Mutating a minibinder against an isochorismatase hydrolase

The target is an isochorismatase hydrolase from Terriglobus saanensis. The sequence used, which may be one domain of the protein, is: MPNFPGSLLDNVQTAIKRPDVVGVVVVDEQGDPPAAYPQRPHQQQVLLFAARFGLPVWLIELNPNPANPNIATRTQLRAFLPQNVPVITKRGLNAFHNTNLLAQLQHAHVDTIVLMGFASNQCVKLTAVGGHEGSPTNPGPFNDGATGLMLTVMTCQNILRGGSVGDWIATPGVEFYERV

The binder is a 70-residue minibinder that starts as: MVAVPNRDVLDWDFDEAYRRFRAAAEEQGVDVEKFAPTEAPIVIQLLIHAEADPEATFYVNDDGSQEVER

A model of the two together, with the target as the first chain:
């Protein structure tokens, strides 16, 4: 059961009027799958909303061994974004760990992030609450995730994929909404 | 080298993929501790490849580099 009622995007619209500075962070939605997946239209709604309201977007791309070619964020999402959208490559699970993501968010004065992507219980979750590569069973709290870095996190189930979402409901500092 | 046919991976979540990667490594005589602590990011990358290219086979070399065979 989500801990925040109603629509994510309705609440983002309210947040920007307070005014909170909201950015969108897209985690590890890499490659161009031939098959449809249920989260895609909802993720596209977030990106269309970001374009309409002028919200900055960051793409996070996992490449654990930089000698390998990187796999770009899927074209079905990039089609909604400007060509100069920032892309941050990470080697581990947490998008803040050993990257310049925090510095870029701070430069844009972002205090609230909408998180979406893959995997919901790994890279996305650790980006929200901290921790990094090693053991997926070594849970927080840590100071190196969005909530520990004083960012508000907003998300919902239908923009997260690739794992369970059950433990998002009770996660401090995360606004987990019923729907996009 | 650890080999996982991408077609087999398509219905796996992370926990299943992690178990299967370790099982494949054991069966193929690869010590998974060679990948620690980067084992979890490698498994995430395997899932990304499987979704993007389901007709391929994903190979992970001992140094963490990847190869893809169709």
């Amino acid at each position: 059961m989500p801990n925040f009622p109603g629509s994510l995007l309705d609440n983002v619209q309210t947040a920007i009027k307070r005014p909170d500075v909201v950015g969108v962070v897209v985690v590890d939605e890499q490659g161009d799958p031939p098959a449809a997946y249920p989260q895609r239209p909802h993720q596209q709604q977030v990106l269309l909303f970001a374009a309409r309201f002028g919200l900055p977007v960051w793409l996070i791309e996992l490449n654990p061994n930089p000698a390998n070619p990187n796999i770009a964020t899927r074209t079905q999402l990039r089609a909604f974004l400007p060509q100069n959208v920032p892309v941050i490559t990470k080697r581990g699970l947490n998008a803040f760990h050993n990257t310049n993501l925090l510095a870029q968010l701070q430069h844009a004065h972002v205090d609230t992030i909408v998180l979406m992507g893959f995997a919901s219980n790994q890279c996305v979750k650790l980006t929200a609450v901290g921790g990094h590569e090693g053991s997926p069973t070594n849970p927080g709290p840590f100071n190196d995730g969005a909530t520990g870095l004083m960012l508000t996190v907003m998300t919902c189930q239908n923009i997260l994929r690739g794992g369970s979402v059950g433990d998002w409901i009770a996660t401090p500092g995360v606004e987990f909404y019923e729907r996009v | 080298m650890v080999a996982v046919p991408n077609r087999d991976v398509l219905d796996w979540d992370f926990d299943e993929a992690y178990r299967r990667f370790r099982a494949a490594a054991e069966e193929q005589g690869v010590d998974v501790e060679k990948f620690a602590p980067t084992e979890a990011p490698i498994v995430i990358q395997l899932l990304i490849h499987a979704e993007a290219d389901p007709e391929a086979t994903f190979y992970v070399n001992d140094d963490g580099s990847q190869e893809v065979e169709r």

The site on the target is built mostly from loops, with Leu62 on a strand and Cys123 in a helix. It offers nonpolar side chains such as Ile71, Leu93 and Phe118, along with the positively charged Arg74 and Arg161. The binder meets it mainly through its second helix.

All structures here are models, and every effect on binding is computed from them rather than measured. Each round makes a mutation in the template, meaning the best design so far, and is judged against it.

Round 1. Mutating the binder's Glu51 to Ala is predicted to impair binding greatly. The glutamate, on the second helix, forms salt bridges with the target's Arg74 and Arg161 and rests against its Pro33. Alanine is short and uncharged, and only grazes the nearby surface. Leaving the arginines without an acidic partner is the likely cost.

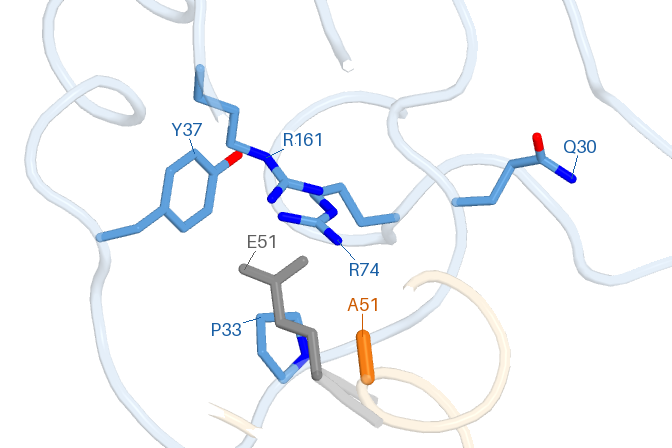
Glu51 to Ala near the target's Pro33, Arg74 and Arg161, with the old side chain gray, the new one orange and target residues blue. In every panel, a dashed line is a polar contact in that particular model; the description keeps to bonds found in a majority of the models.

Round 2. Changing the binder's Glu51 to Lys is predicted to impair binding. Lysine is long enough to keep the contact with the target's Pro33, but it replaces the salt bridges with a positive charge close to Arg161, where repulsion is expected. The binder's Pro54 also loses touch with the target's Pro34.

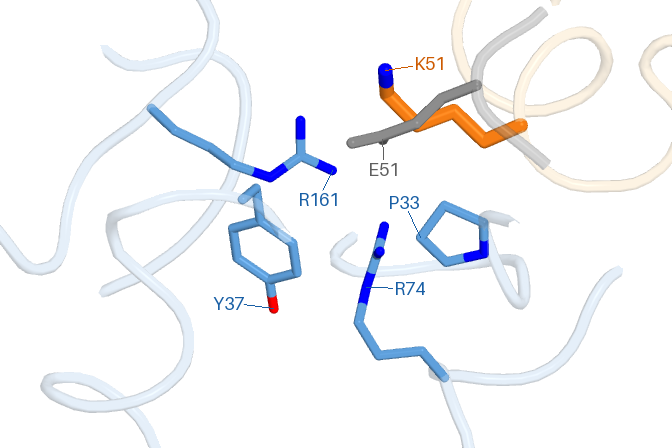
Glu51 to Lys, shown with the target's Pro33, Arg74 and Arg161.

Round 3. With the binder's Glu51 mutated to Tyr, binding is predicted to be much impaired. The tyrosine lies against the target's Pro33 and Arg161 and hydrogen bonds to that arginine, while the binder's Ala52 gains contact with the target's Ile71. A neutral hydrogen bond and added packing appear to be a poor substitute for paired charges.

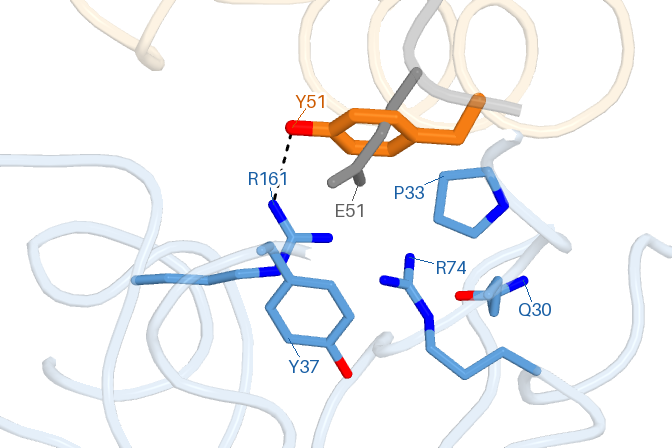
Glu51 to Tyr among the target's Gln30, Pro33, Arg74 and Arg161.

Round 4. Shortening the binder's Ile48 to Val is predicted to impair binding severely. Isoleucine, on the second helix, fits against the target's Gln30 and Phe118. Valine is just one carbon smaller and may leave that space underfilled. The mutant yields no reliable model of the complex, however, so its contacts are unknown and this explanation is tentative.

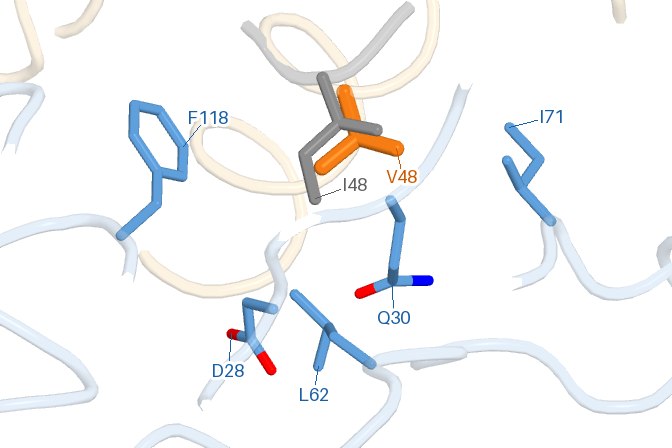
Ile48 to Val, with the target's Gln30, Leu62 and Phe118.

Round 5. Mutating the binder's Gln45 to Met is predicted to improve binding. On the second helix, glutamine touches the target's Pro64, whereas methionine reaches both Pro64 and Leu62. A flexible nonpolar side chain plausibly suits these hydrophobic neighbors. Met45 is carried forward in the new template.

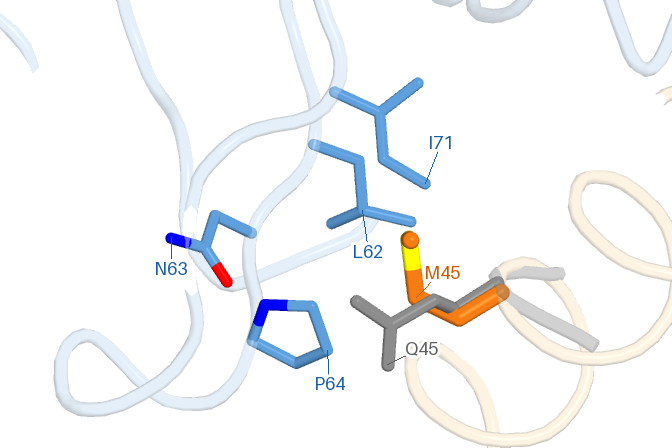
Gln45 to Met beside the target's Leu62 and Pro64.

Round 6. Changing the binder's His49 to Phe, on the same helix, is predicted to impair binding. Either ring leans on the target's Ile71, so the more hydrophobic one finds no new partner. Elsewhere, the binder's Phe14 gains a backbone hydrogen bond with the target's Gly162, and the binder's Pro41 loses contact with the target's Leu62. These shifts do not clearly explain the result.

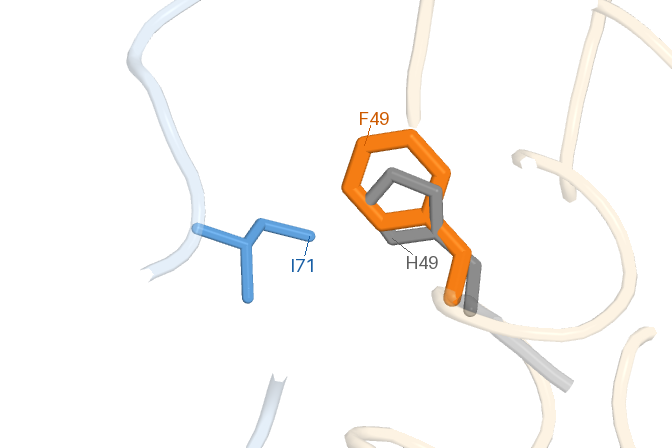
His49 to Phe next to the target's Ile71.

Round 7. Enlarging the binder's Ile44 to Phe is predicted to impair binding. In the template, this isoleucine on the second helix nestles against the target's Leu62, Gln122 and Cys123. Phenylalanine keeps Gln122 and Cys123 and adds Leu93, Phe118 and Ala119, but gives up Leu62. The binder's Pro41 also comes away from the target's Leu62 and Gly92. The ring may be too bulky to let the helix seat properly, even though it touches more of the target.

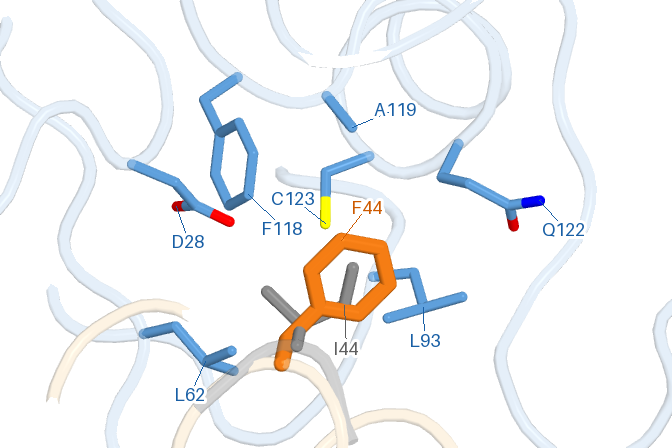
Ile44 to Phe amid the target's Leu62, Leu93, Phe118, Ala119, Gln122 and Cys123.

Round 8. Mutating the binder's Glu51 to Arg is predicted to impair binding sharply. The new side chain contacts the target's Phe118, but the salt bridges are gone and its positive charge sits near the target's Arg161. The binder's Pro41 also loses the target's Leu62. Since neutral and positive replacements have all fared worse, the missing negative charge is the simplest common cause.

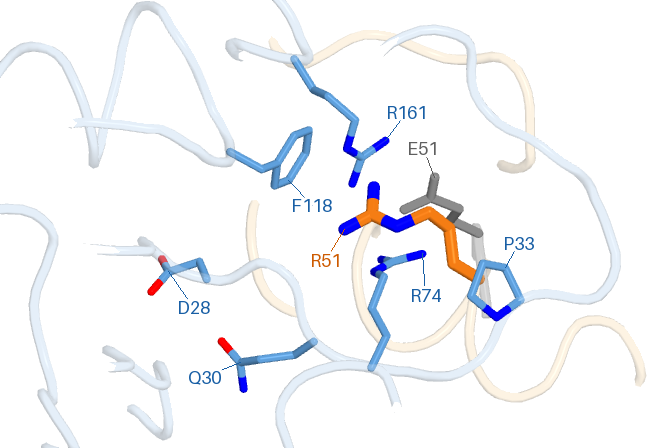
Glu51 to Arg, with the target's Arg74, Phe118 and Arg161.

Round 9. Extending the binder's Ala52 to Met is predicted to improve binding. Alanine, late in the second helix, touches only the target's Gly31. Methionine keeps that contact and stretches to Ile71, a natural partner for a nonpolar chain. Around the start of the first helix, the binder's Asp13 now meets the target's Gly163, while its Phe14 forms a backbone hydrogen bond with Gly162 and its Asp15 a hydrogen bond with Asn121. The binder's Pro41, Ile44 and Glu51 lose contact with the target's Gly92, Gln122 and Pro33, respectively. The gain may therefore reflect both local packing and a small resettling of the binder. Met52 joins Met45 in the template.

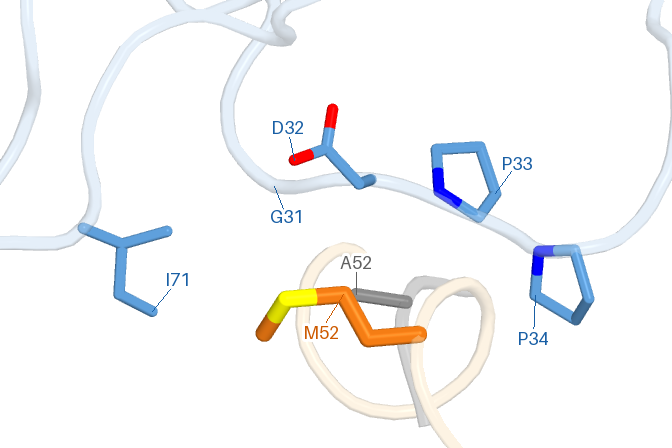
Ala52 to Met near the target's Gly31 and Ile71.

Round 10. Changing the binder's Asp13 to Ile is predicted to impair binding greatly. The aspartate sits in the loop just before the first helix, against the target's Gly163, while isoleucine makes no lasting contact. The hydrogen bonds from the binder's Phe14 and Asp15 to the target's Gly162 and Asn121 disappear too, although the binder's Pro41 and Ile44 regain the target's Gly92 and Gln122. Aspartate often caps the start of a helix, so it may hold its neighbors in position in a way isoleucine cannot.

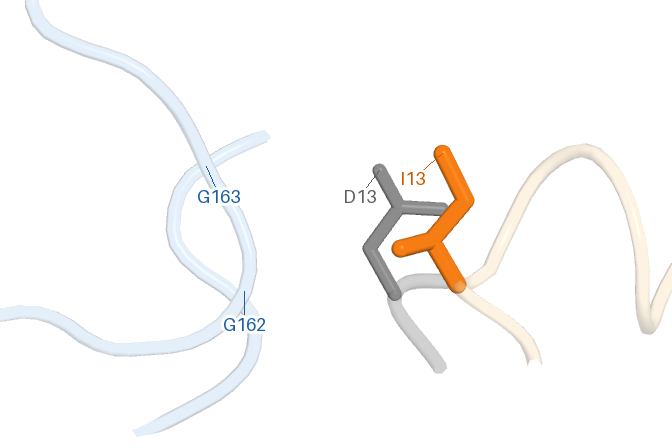
Asp13 to Ile beside the target's Gly162 and Gly163.

Round 11. Mutating the binder's Thr38 to Ser leaves predicted binding about the same. In the loop leading into the second helix, both residues touch the target's Gly134 and hydrogen bond to its backbone. The binder's Pro37 picks up a contact with the target's Glu133, to no evident benefit. Serine keeps the hydroxyl group, and threonine's extra methyl seems to matter little. The template retains Thr38.

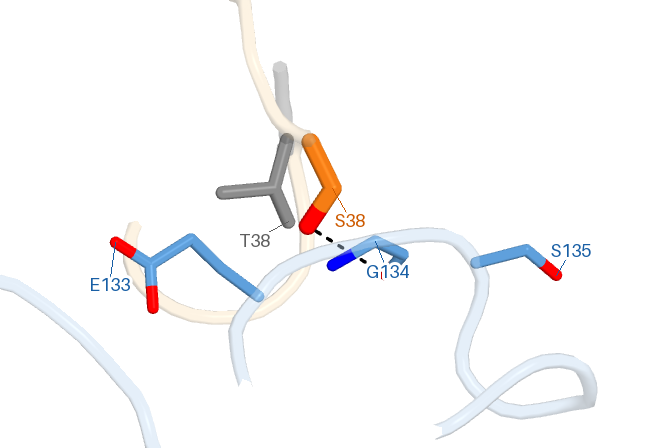
Thr38 to Ser along the target's Glu133, Gly134 and Ser135.

Round 12. Changing the binder's Glu51 to Tyr, now with both methionines present, is predicted to impair binding. The ring lies against the target's Phe118 and Arg161, at the expense of the salt bridges with Arg74 and Arg161. The binder's Glu33 gains a hydrogen bond to the target's Ser135 and its Pro41 recovers Gly92, while its Asp13 loses Gly163. The penalty is smaller than in round 3, but packing again does not seem to replace charge.

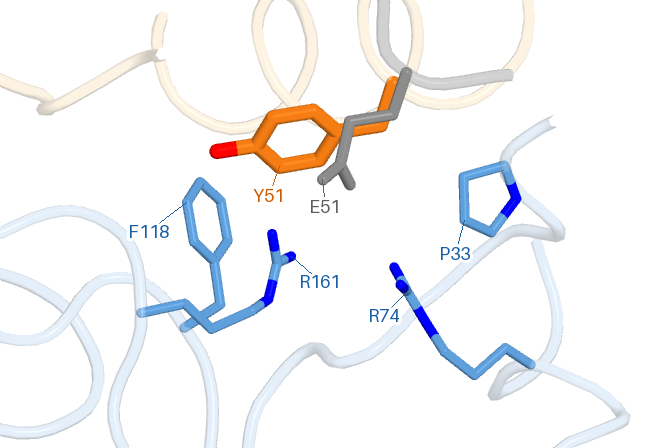
Glu51 to Tyr, shown with the target's Arg74, Phe118 and Arg161.

Round 13. Reverting the binder's Met45 to Gln has little effect on predicted binding. Glutamine keeps the contact with the target's Pro64 and exchanges packing against Leu62 for a hydrogen bond to that residue's backbone. The binder's Tyr18 and Gln66 lose packing against the target's Pro136 and Asn68, respectively. The hydrogen bond may offset the lost nonpolar contact, so the advantage of methionine in round 5 appears to depend on the rest of the design. Met45 stays.

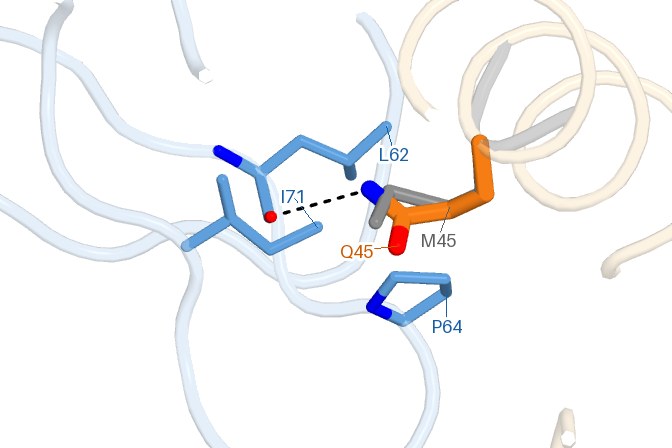
Met45 to Gln beside the target's Leu62 and Pro64.

Round 14. With the binder's Phe14 mutated to Tyr, predicted binding is essentially unchanged. Both rings, on the first helix, contact the target's Gln122, and the backbone hydrogen bond with Gly162 persists. Contact with the target's Pro136 is lost, both here and at the binder's Tyr18, which suggests that it contributes little. The template keeps Phe14.

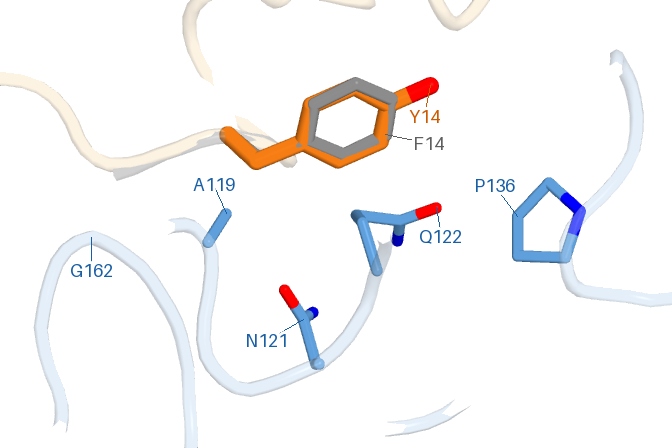
Phe14 to Tyr near the target's Gln122, Pro136 and Gly162.

Round 15. Mutating the binder's His49 to Phe in the current template is predicted to impair binding, as in round 6. The contact with the target's Ile71 again survives. This time the binder's Pro41 gains the target's Gly92 and its Asp13 loses Gly163. Histidine is thus preferred in both backgrounds, perhaps for its smaller size or its polarity, but the contacts do not show why.

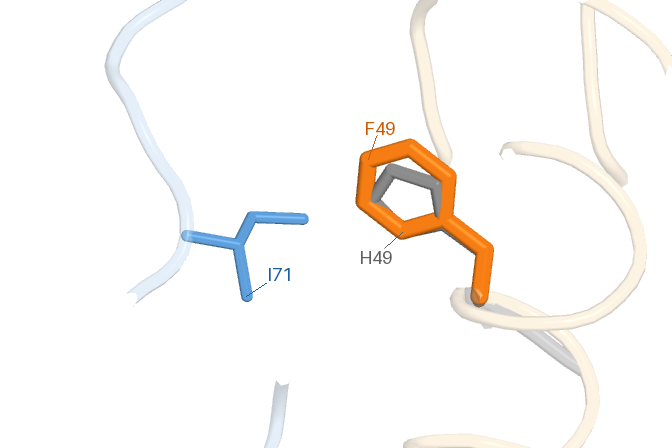
His49 to Phe, with the target's Ile71.

Round 16. Changing the binder's Pro37 to Gly is predicted to improve binding. Proline, in the loop before the second helix, has no stable contact with the target, and glycine only brushes its Glu133. The gains are nearby, where the binder's Pro41 now packs against the target's Gly92 and Glu133, while the binder's Tyr18 loses the target's Pro136. Swapping the most constrained residue for the most flexible may let the start of the helix settle closer. Gly37 enters the template.

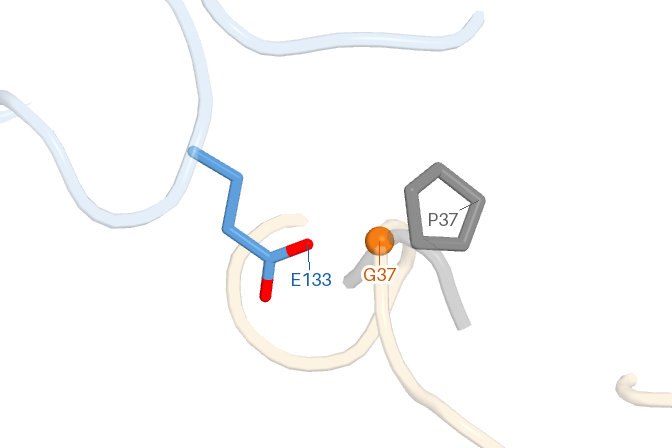
Pro37 to Gly near the target's Glu133.

Round 17. Mutating the binder's Thr38 to Ser, now beside Gly37, makes no appreciable difference to predicted binding. In this version of the loop, neither residue has a persistent contact with the target. The binder's Pro41 loses the target's Glu133 without apparent cost, so that contact alone is unlikely to explain round 16. Thr38 remains.

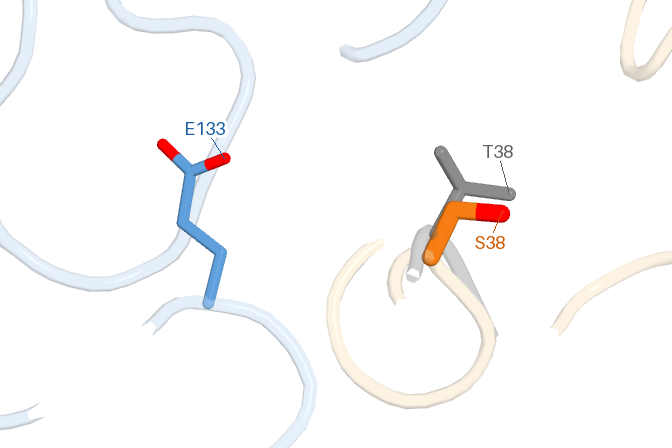
Thr38 to Ser, shown with the target's Glu133.

The best design is the template from round 16, which carries Gln45 to Met, Ala52 to Met and Pro37 to Gly. It is predicted to bind far better than the starting design, and its interface is modelled with confidence. Its sequence is: MVAVPNRDVLDWDFDEAYRRFRAAAEEQGVDVEKFAGTEAPIVIMLLIHAEMDPEATFYVNDDGSQEVER

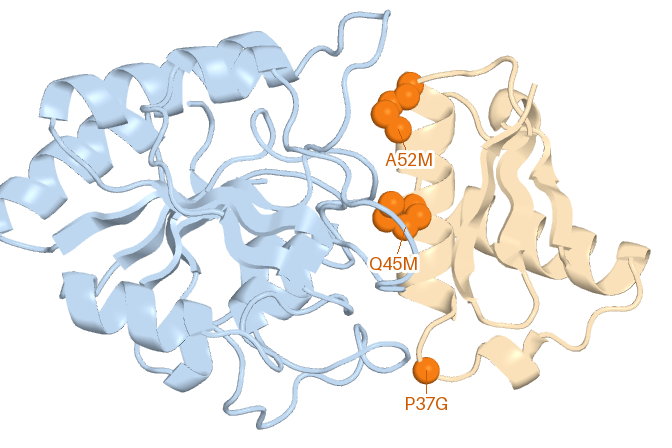
The whole final complex, with the target pale blue, the binder pale orange and the side chains that differ from the start as orange spheres.

Against this target, the predictions favor a helix with a closely fitted nonpolar face and an acidic anchor. The anchor is the binder's Glu51, paired with the target's Arg74 and Arg161, and alanine, tyrosine, lysine and arginine are all disfavored in its place. The binder's Ala40, Pro41, Ile44, Leu47 and Ile48 cover the patch formed by the target's Leu62, Leu93 and Phe118. Size appears to matter here, with isoleucine preferred to the bulkier phenylalanine at binder position 44 and to the smaller valine at 48. Beside the target's Ile71, the models favor a long, flexible methionine at binder position 52 and histidine over phenylalanine at 49. Binder position 45 takes methionine, though glutamine does about as well once Met52 is present.

Away from that helix, the predictions favor keeping the binder's Asp13 over a hydrophobic isoleucine, which preserves the neighboring hydrogen bonds to the target's Gly162 and Asn121. Glycine is preferred to proline at binder position 37, while position 14 accepts phenylalanine or tyrosine and position 38 threonine or serine. Above all, the models argue against giving up the charge pairing or the snug fit of the helix for a larger side chain that merely touches more of the target.